Scientist: How does a small helical binder grip a site where exposed strands offer a little hydrophobic surface, ringed by both acidic and basic side chains? That is the problem on TRADD, the tumor necrosis factor receptor type 1-associated DEATH domain protein.

The target sequence is: MAAGSNGHEERVGSAYLFLESSIDKVVLSDVYAHPQKKVAVYRALRTALAESSQGPDVLQILKIHRSDPQLIMQLRFCGRQSCDRFLRAYREGALRATLQRCLAAALAQPSMLLQLELRAGAEQLDAWLTDEEHCVQTILAQKPDRLRDEELTELEDALSSLMVGSAGQSVNTGVTPAPSQSPAPSLLEEKPPPSTDQTFLFRGHPVVNRPLNLQDQQTFARSVGLKWRRVGRSLQRGCRALRDPVLDSLAYEYEREGLYEQAFQLLRRFVQAEGRRATLQRLVEALEENELTSLAEDLLGLVDSNSGLV

The starting minibinder is: SLAAYLRAVEDQIDNLIIHNELSEDDTNEASRLKRQARQNAGDLEALQRIFERFLRHAEDWQRRAEAAQ

A model of the two together, with the target as the first chain:
């Protein structure tokens, strides 16, 4: 008894699409912040993605971030086929062309020129577009870290209202099943990563675990020195976004800026890839593996004063 | 280089925005720092001051975002 059907929806992936206008007088983040233009921009983005990535359930927009001057779209992919279609449209320039047409129309501009960047986890996929298998696997390795933003649901409702007068009253999905009467307060019960424990032991001291913050990144970058790459290799075990090619790229790309910047960028990529899973415990464990106990103590605030070692 | 330093500042601001549920006010402030960084792309000291200002506020922004969850 072979099931025979393929599993389009077996894996769910995530990526971020960065959009920036090259036309100086158009700032996409400002336009999207404007209440009167937000719905039109959202409609243009949704239409362009649907046209460029044909197929049922190709992708969903989970959130649109404003990061002046850019818009950053978090995309959810269901299955390999949706990734393949999207990546093909992206690589061939069809997505850029469609976005430019749709946004020009939405903003009453004669044309738009867009710069796009695609990221999955810590990797900028634009340098890897010819390696299709790598891009697909990188996207599908990134679990979405959020549900669809409620603002986007509201924008969809607003668009449905606008379309009622022209196409007749087709309420094909207006029936949200009655199960919406309960908020889902326990969504975090699915298998948390082991390194997100509330506390952990460091040399016999109980320490409260938490996500890494920017001060942690600064402290690490100031002090790790030449061992930053070894720490990166220790972090690989829980973060596939830090594979050896990425570590090599960081070393090369920031060689002239020096060790501080290389180390800072290492942790930045780790936090980008892992989100709230990039925890103090994981960094401290990597530091101990590499004989950086003094740095771990500094991060944890276990050193009373920094009396010079003379 | 200045261009690499500017990119690092922008990436840190972007990472904060995309990995957190910032309020509209906090998003606007983070975006303002990113705009200021681009406006000062040729001035290392200004970029360093902008990054320091970002760091002073980022922990509070993350904490507020976590509390709103």
């Amino acid at each position: 008894m072979a099931a025979g059907s393929n599993g389009h929806e077996e894996r769910v992936g995530s990526a971020y699409l960065f959009l920036e206008s090259s036309i100086d007088k158009v700032v996409l983040s400002d336009v999207y912040a404007h209440p009167q233009k937000k719905v039109a921009v959202y409609r243009a983005l949704r239409t362009a993605l649907a046209e460029s990535s044909q197929g049922p359930d190709v992708l969903q927009i989970l959130k649109i971030h404003r990061s002046d001057p850019q818009l950053i779209m978090q995309l959810r992919f269901c299955g390999r086929q949706s990734c393949d279609r999207f990546l093909r449209a992206y690589r061939e320039g069809a997505l850029r062309a469609t976005l430019q047409r749709c946004l020009a129309a939405a903003l009453a501009q004669p044309s738009m020129l867009l710069q796009l960047e695609l990221r999955a986890g810590a990797e900028q996929l634009d340098a890897w577009l010819t390696d299709e298998e790598h891009c697909v696997q990188t996207i599908l390795a990134q679990k979405p870290d959020r549900l669809r933003d409620e603002e986007l649901t509201e924008l969809e409702d607003a668009l449905s209202s606008l379309m009622v007068g022209s196409a007749g009253q087709s309420v094909n999905t207006g029936v949200t099943p009655a199960p919406s009467q309960s908020p889902a307060p326990s969504l975090l019960e699915e298998k948390p990563p082991p390194s997100t424990d509330q506390t952990f032991l460091f040399r016999g001291h109980p320490v409260v675990n938490r996500p890494l913050n920017l001060q942690d990144q600064q402290t690490f970058a100031r002090s790790v020195g030449l061992k930053w790459r070894r720490v990166g290799r220790s972090l690989q075990r829980g973060c596939r976004a830090l594979r050896d090619p990425v570590l090599d790229s960081l070393a090369y790309e920031y060689e002239r800026e020096g060790l501080y910047e290389q180390a800072f960028q290492l942790l930045r990529r780790f936090v980008q890839a892992e989100g709230r899973r990039a925890t103090l415990q994981r960094l401290v464990e990597a530091l101990e593996e590499n004989e950086l106990t003094s740095l771990a103590e500094d991060l944890l605030g276990l050193v009373d004063s920094n009396s010079g070692l003379v | 280089s200045l261009a690499a330093y500017l990119r690092a500042v922008e990436d840190q601001i972007d990472n904060l925005i995309i990995h957190n549920e910032l309020s509209e006010d906090d998003t606007n402030e983070a975006s303002r720092l990113k705009r200021q960084a681009r406006q000062n792309a040729g001035d290392l000291e200004a970029l360093q001051r902008i990054f320091e200002r970002f760091l002073r506020h980022a922990e509070d922004w993350q904490r507020r975002a976590e509390a709103a969850q």

Colleague: All the structures and binding effects here are computed, and none has been measured. At the start, the binder's first helix lays D14, I17 and I18 against the strands, around the target's Y16, F18, H65, S67 and I72. Its second helix follows the target's R66 through Q70. We compare each candidate with the reference, the best design so far.

Scientist: What does K34H+L55S do?

Colleague: Predicted affinity decreases sharply. K34, on the second helix, hydrogen-bonds to the target's Q70 and to the side chain and backbone of S67, while resting against D68. Histidine keeps only a bond to S67, perhaps for lack of reach. Position 55, on the third helix, makes no lasting target contact, but replacing leucine with serine could weaken the fold, so either change may contribute.

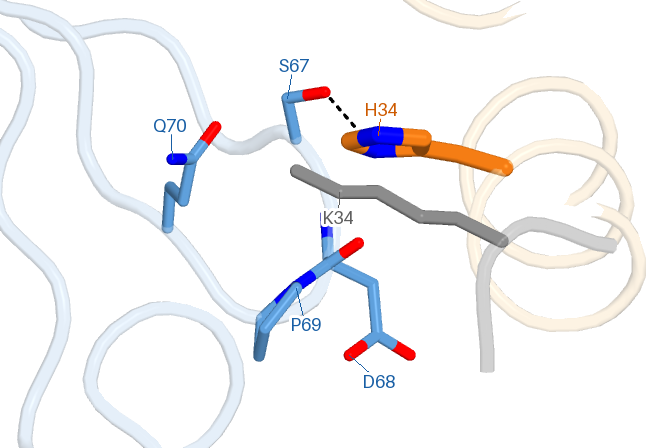
K34H is shown near the target's S67, D68, P69 and Q70, with the old side chain gray, the new one orange and target residues blue. Only one of the repeated predictions is pictured each time, with dashes for its possible hydrogen bonds; the text counts only contacts that most of the models share.

Scientist: And E24D+S31N, both on the second helix?

Colleague: The prediction is essentially level, so the starting design remains the reference. Either acid at 24 only grazes the target's R66. N31 keeps serine's hydrogen bond to the target's D68 backbone and adds one to the R66 backbone. The binder's D11 also pairs with the target's R119, but its R7 approaches that same positive charge, so gains and costs may cancel.

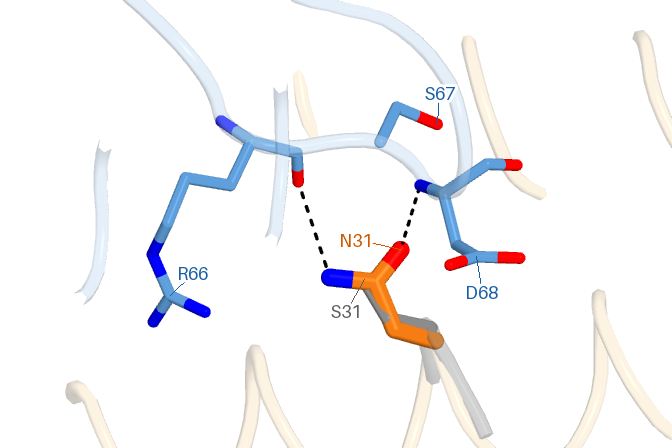
S31N is shown beside the target's R66, S67 and D68.

Scientist: What about R7V+N20Q?

Colleague: It comes out behind in the prediction. R7, on the first helix, hydrogen-bonds to the target's Q124, which valine's side chain cannot do. The binder docks differently, with V7 brushing the target's R243, and loop residue 20 moving from the target's R146 toward G275 and R276. The lost bond may matter, but the changes aren't separated.

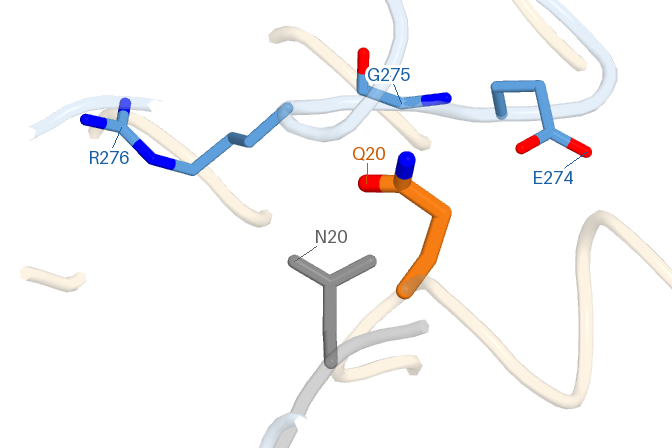
N20Q is shown with the target's E274, G275 and R276.

Scientist: How does D11S+T27D fare?

Colleague: Predicted affinity decreases. D11 on the first helix loses its faint contact with the target's R119. On the second, T27 leans against the target's R66, whereas D27 has no stable contact, so an acid near an arginine doesn't guarantee a salt bridge. The binder also moves, losing the bond from its R7 to the target's Q124.

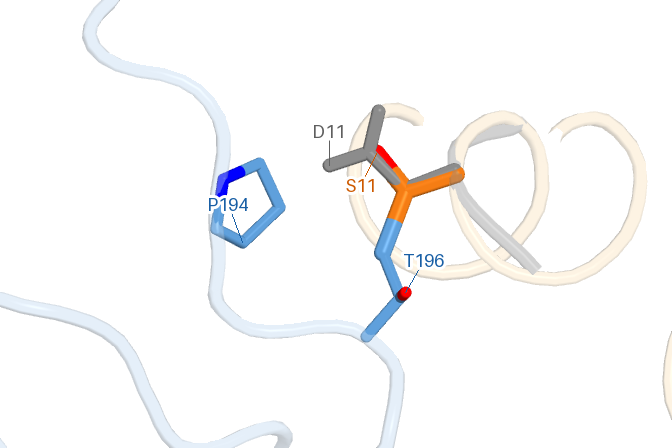
D11S is shown with the target's P194 and T196, the old binder overlaid on the new pose.

Scientist: And N28D+S31N?

Colleague: This candidate comes out ahead in the prediction and becomes the reference. The binder takes a different pose, and N28's hydrogen bond to the target's R66 becomes a salt bridge from D28. N31 again bonds to the target backbone at R66 and D68. Since S31N gave no net gain alongside E24D, the new charge pair is a plausible cause, though N28D is never tested alone.

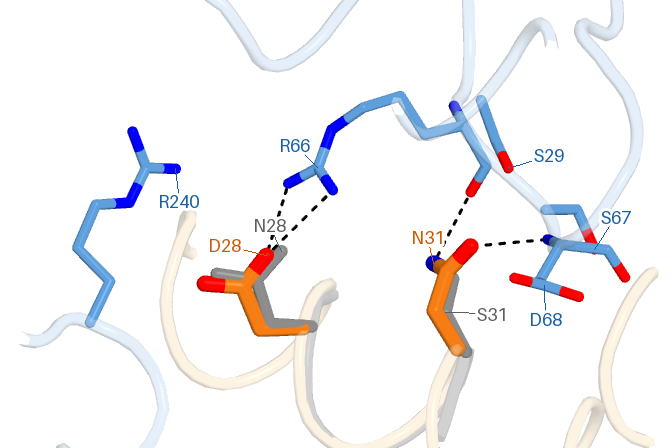
S31N and N28D are shown with the target's S29, R66, S67, D68 and R240, the old binder overlaid on the new pose.

Scientist: With those carried forward, what does D25P+R35Q do?

Colleague: It falls behind in the prediction. R35, on the second helix, forms salt bridges with the target's D30 and D68, while neutral glutamine merely skims D68. The binder's R38 also loses its pairing with the target's E20. Position 25 stays off the target, although proline could alter the start of its helix.

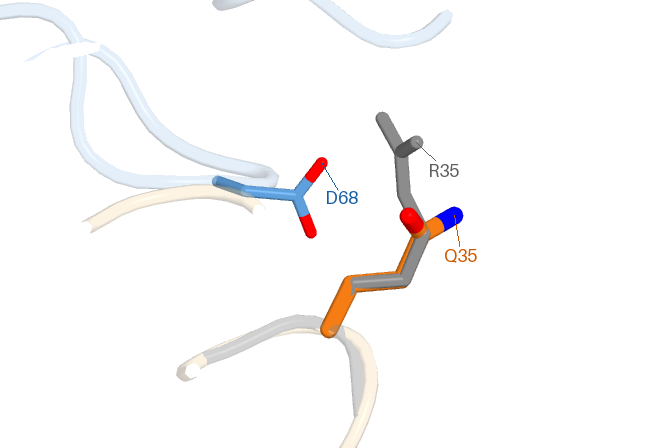
R35Q is shown beside the target's D68, the old binder overlaid on the new pose.

Scientist: What about E29D+R35M?

Colleague: There is a large decrease in predicted affinity. Methionine still lies against the target's D68 but cannot form R35's salt bridges, and the binder settles differently. Position 29 doesn't engage the target either way, yet aspartate suits a helix less well than glutamate, which could add to the cost.

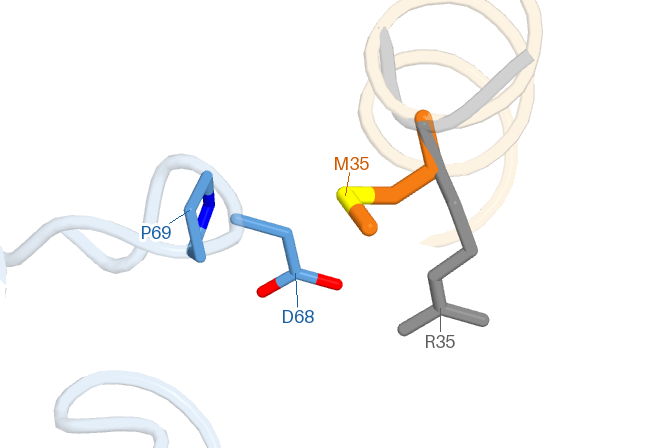
R35M is shown with the target's D68 and P69, the old binder overlaid on the new pose.

Scientist: And R38I+R53K?

Colleague: That comes out far behind in the prediction. R38, further along the second helix, pairs with the target's E20 and rests on P69. Isoleucine, shorter and uncharged, only brushes the target's D68. Position 53, on the third helix, stays positive and out of contact, making R38I the likelier cause.

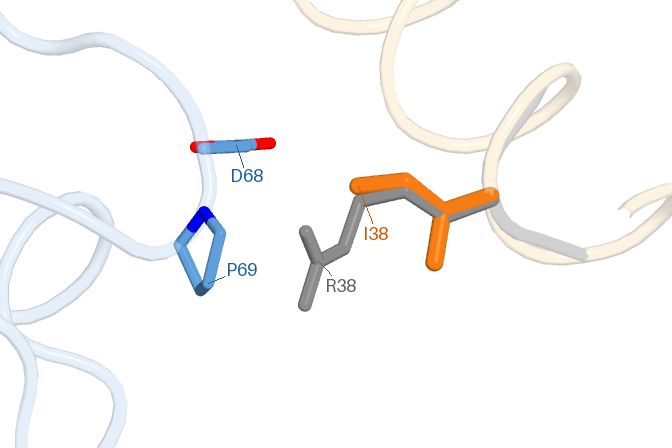
R38I is shown with the target's D68 and P69, the old binder overlaid on the new pose.

Scientist: What happens with I17P+E29Y?

Colleague: Predicted affinity decreases steeply, and the binder can't be placed with confidence. I17 normally sits against the target's H65 and S67, with a backbone hydrogen bond to H65. Proline lacks a backbone NH and tends to distort helices, so it may disrupt this end of the first helix. E29 had no target contact to lose.

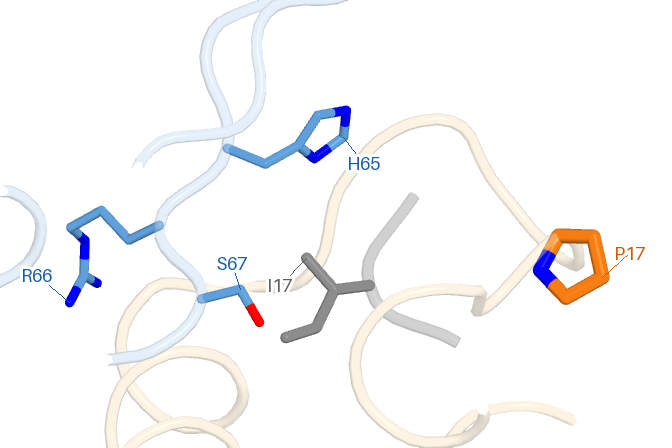
I17P is shown with the target's H65, R66 and S67, the variant overlaid on the earlier pose.

Scientist: And I17P+R53K?

Colleague: It too lands far behind in the prediction, with no reliable placement. The same result with a different partner points to the proline and the loss of I17's fit against the target's strand, although R53K has no test of its own.

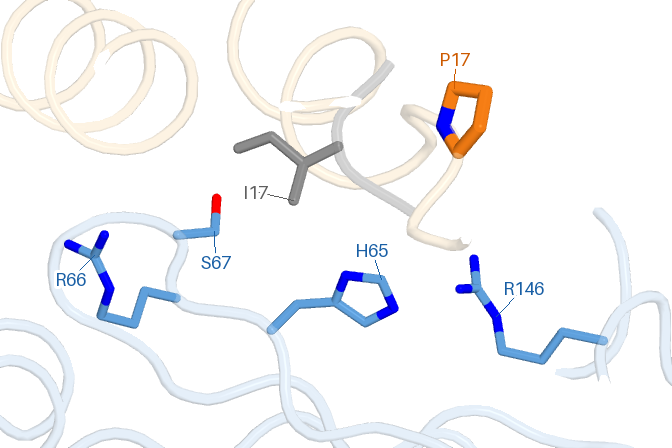
I17P is shown with the target's H65, R66, S67 and R146, the variant overlaid on the earlier pose.

Scientist: What does E21F+D25Y do?

Colleague: Predicted affinity decreases by a wide margin. E21, in the loop between the first and second helices, makes salt bridges with the target's K63 and R146. Phenylalanine lies against R146 in a changed pose, but that seems a poor substitute for a complementary charge. Y25 finds no lasting contact.

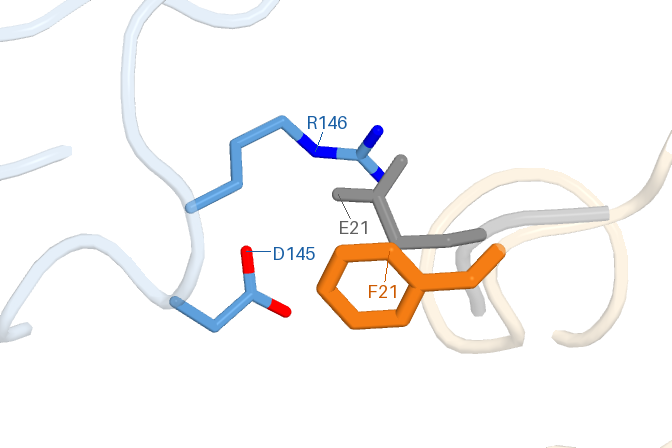
E21F is shown with the target's D145 and R146, the old binder overlaid on the new pose.

Scientist: How about Q36K+R53H?

Colleague: The candidate comes out behind in the prediction. Neither position, on the second and third helices respectively, holds onto the target before or after. The binder moves somewhat, but the contacts don't explain the loss.

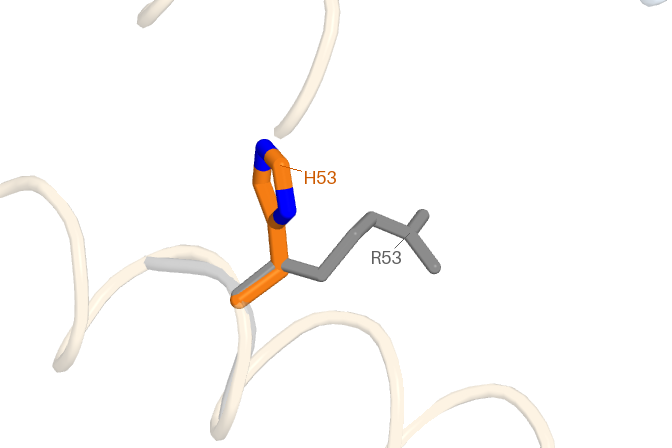
R53H is shown with no target residue close enough to draw, the old binder overlaid on the new pose.

Scientist: And N20L+D26Q?

Colleague: Predicted affinity decreases. Leucine gives up N20's slight contact with the target's R146, and position 26 on the second helix remains uninvolved. The binder's R38 loses its salt bridge to the target's E20 as the pose adjusts. Asparagine may help shape the loop, but that is an inference.

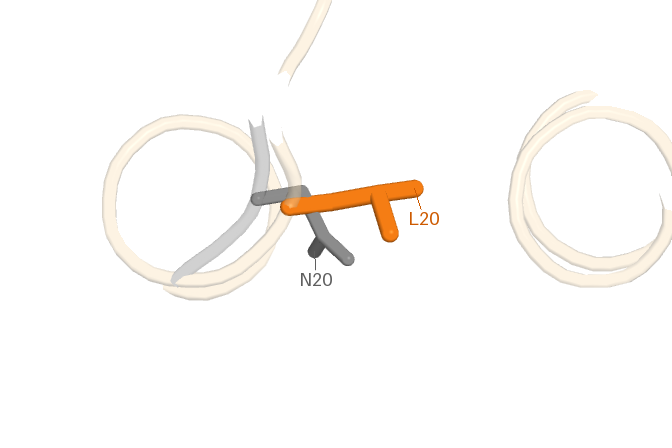
N20L is shown with no target residue close enough to draw, the old binder overlaid on the new pose.

Scientist: What about R32M+R35H?

Colleague: Predicted affinity is about unchanged, and the reference stays. H35 rests against the target's D68 without arginine's salt bridges, while position 32 makes no regular contact. The binder's R7 picks up a hydrogen bond to the target's Q124, which may compensate. So R35's salt bridges aren't indispensable, and their loss may not fully explain the glutamine and methionine results.

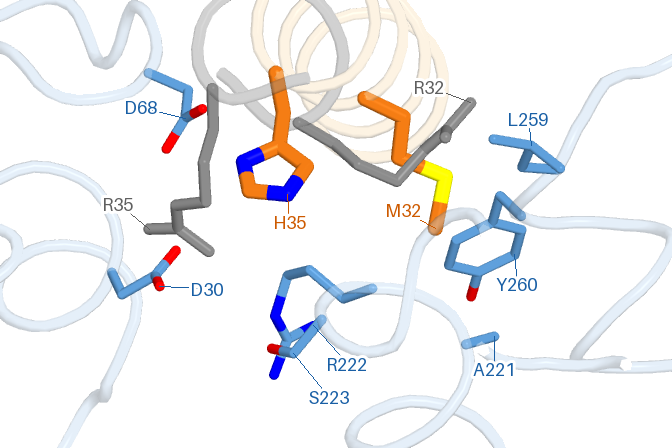
R35H and R32M are shown with the target's D30, D68, A221, R222, S223, L259 and Y260.

Scientist: And E10Q+L16F?

Colleague: Predicted affinity increases, making this the reference. Both positions are on the first helix and neither engages the target, so the effect is presumably indirect, perhaps through charge or internal packing. With the binder slightly repositioned, its N31 rests against the target's R66, and its R38 pairs with the target's D68 instead of E20. The binder's E21 lets go of the target's K63. Neither change can take sole credit.

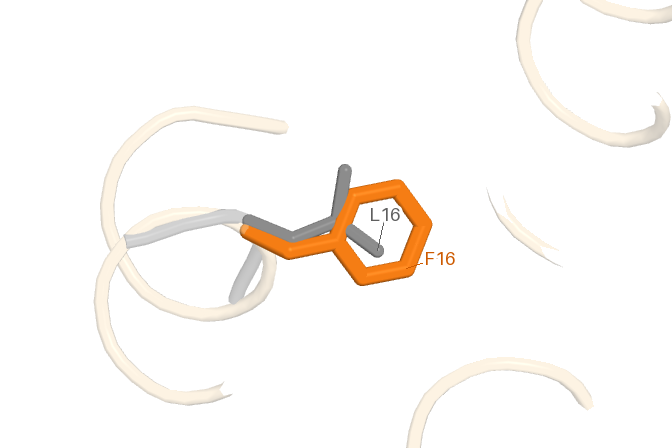
L16F is shown with no target residue close enough to draw, the old binder overlaid on the new pose.

Scientist: Which design is best overall?

Colleague: The one carrying E10Q+L16F+N28D+S31N, which comes out far ahead of the start in the prediction, with a confidently modelled interface.

Its sequence is: SLAAYLRAVQDQIDNFIIHNELSEDDTDEANRLKRQARQNAGDLEALQRIFERFLRHAEDWQRRAEAAQ

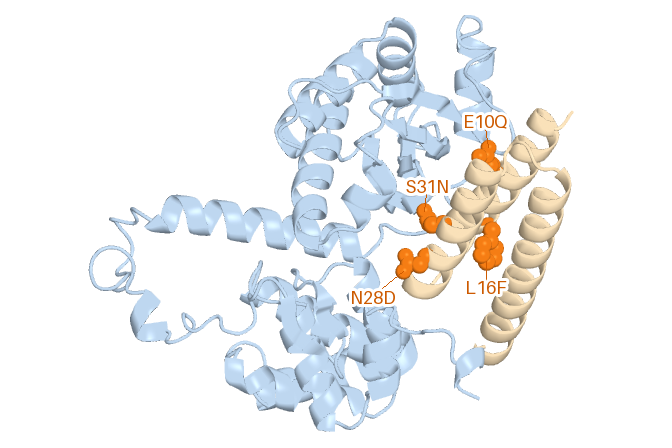
The final complex is shown with the target pale blue, the binder pale orange and the side chains that differ from the start as orange spheres.

Scientist: What does this target want from a binder?

Colleague: The predictions favor hydrophobic side chains at binder positions 17 and 18, against the target's Y16, H65, S67 and I72. Beside them, the binder's D14 and N15 hydrogen-bond to the target's S67 and R119, though positions 14, 15 and 18 were never varied.

They also favor well-placed acids, with the binder's E21 meeting the target's R146, and its E24 and D28 meeting R66. The binder's T27 supports that arginine, and an amide at 31 reaches the neighboring target backbone. Further along, long basic side chains at 34, 35 and 38 suit the target's D30 and its S67 to Q70 stretch, although histidine at 35 is tolerated alongside R32M.

The predictions argue against proline at 17, an aromatic at 21, aspartate at 27, and shorter or neutral replacements at 34 and 38, with the caveat that every candidate carries paired changes.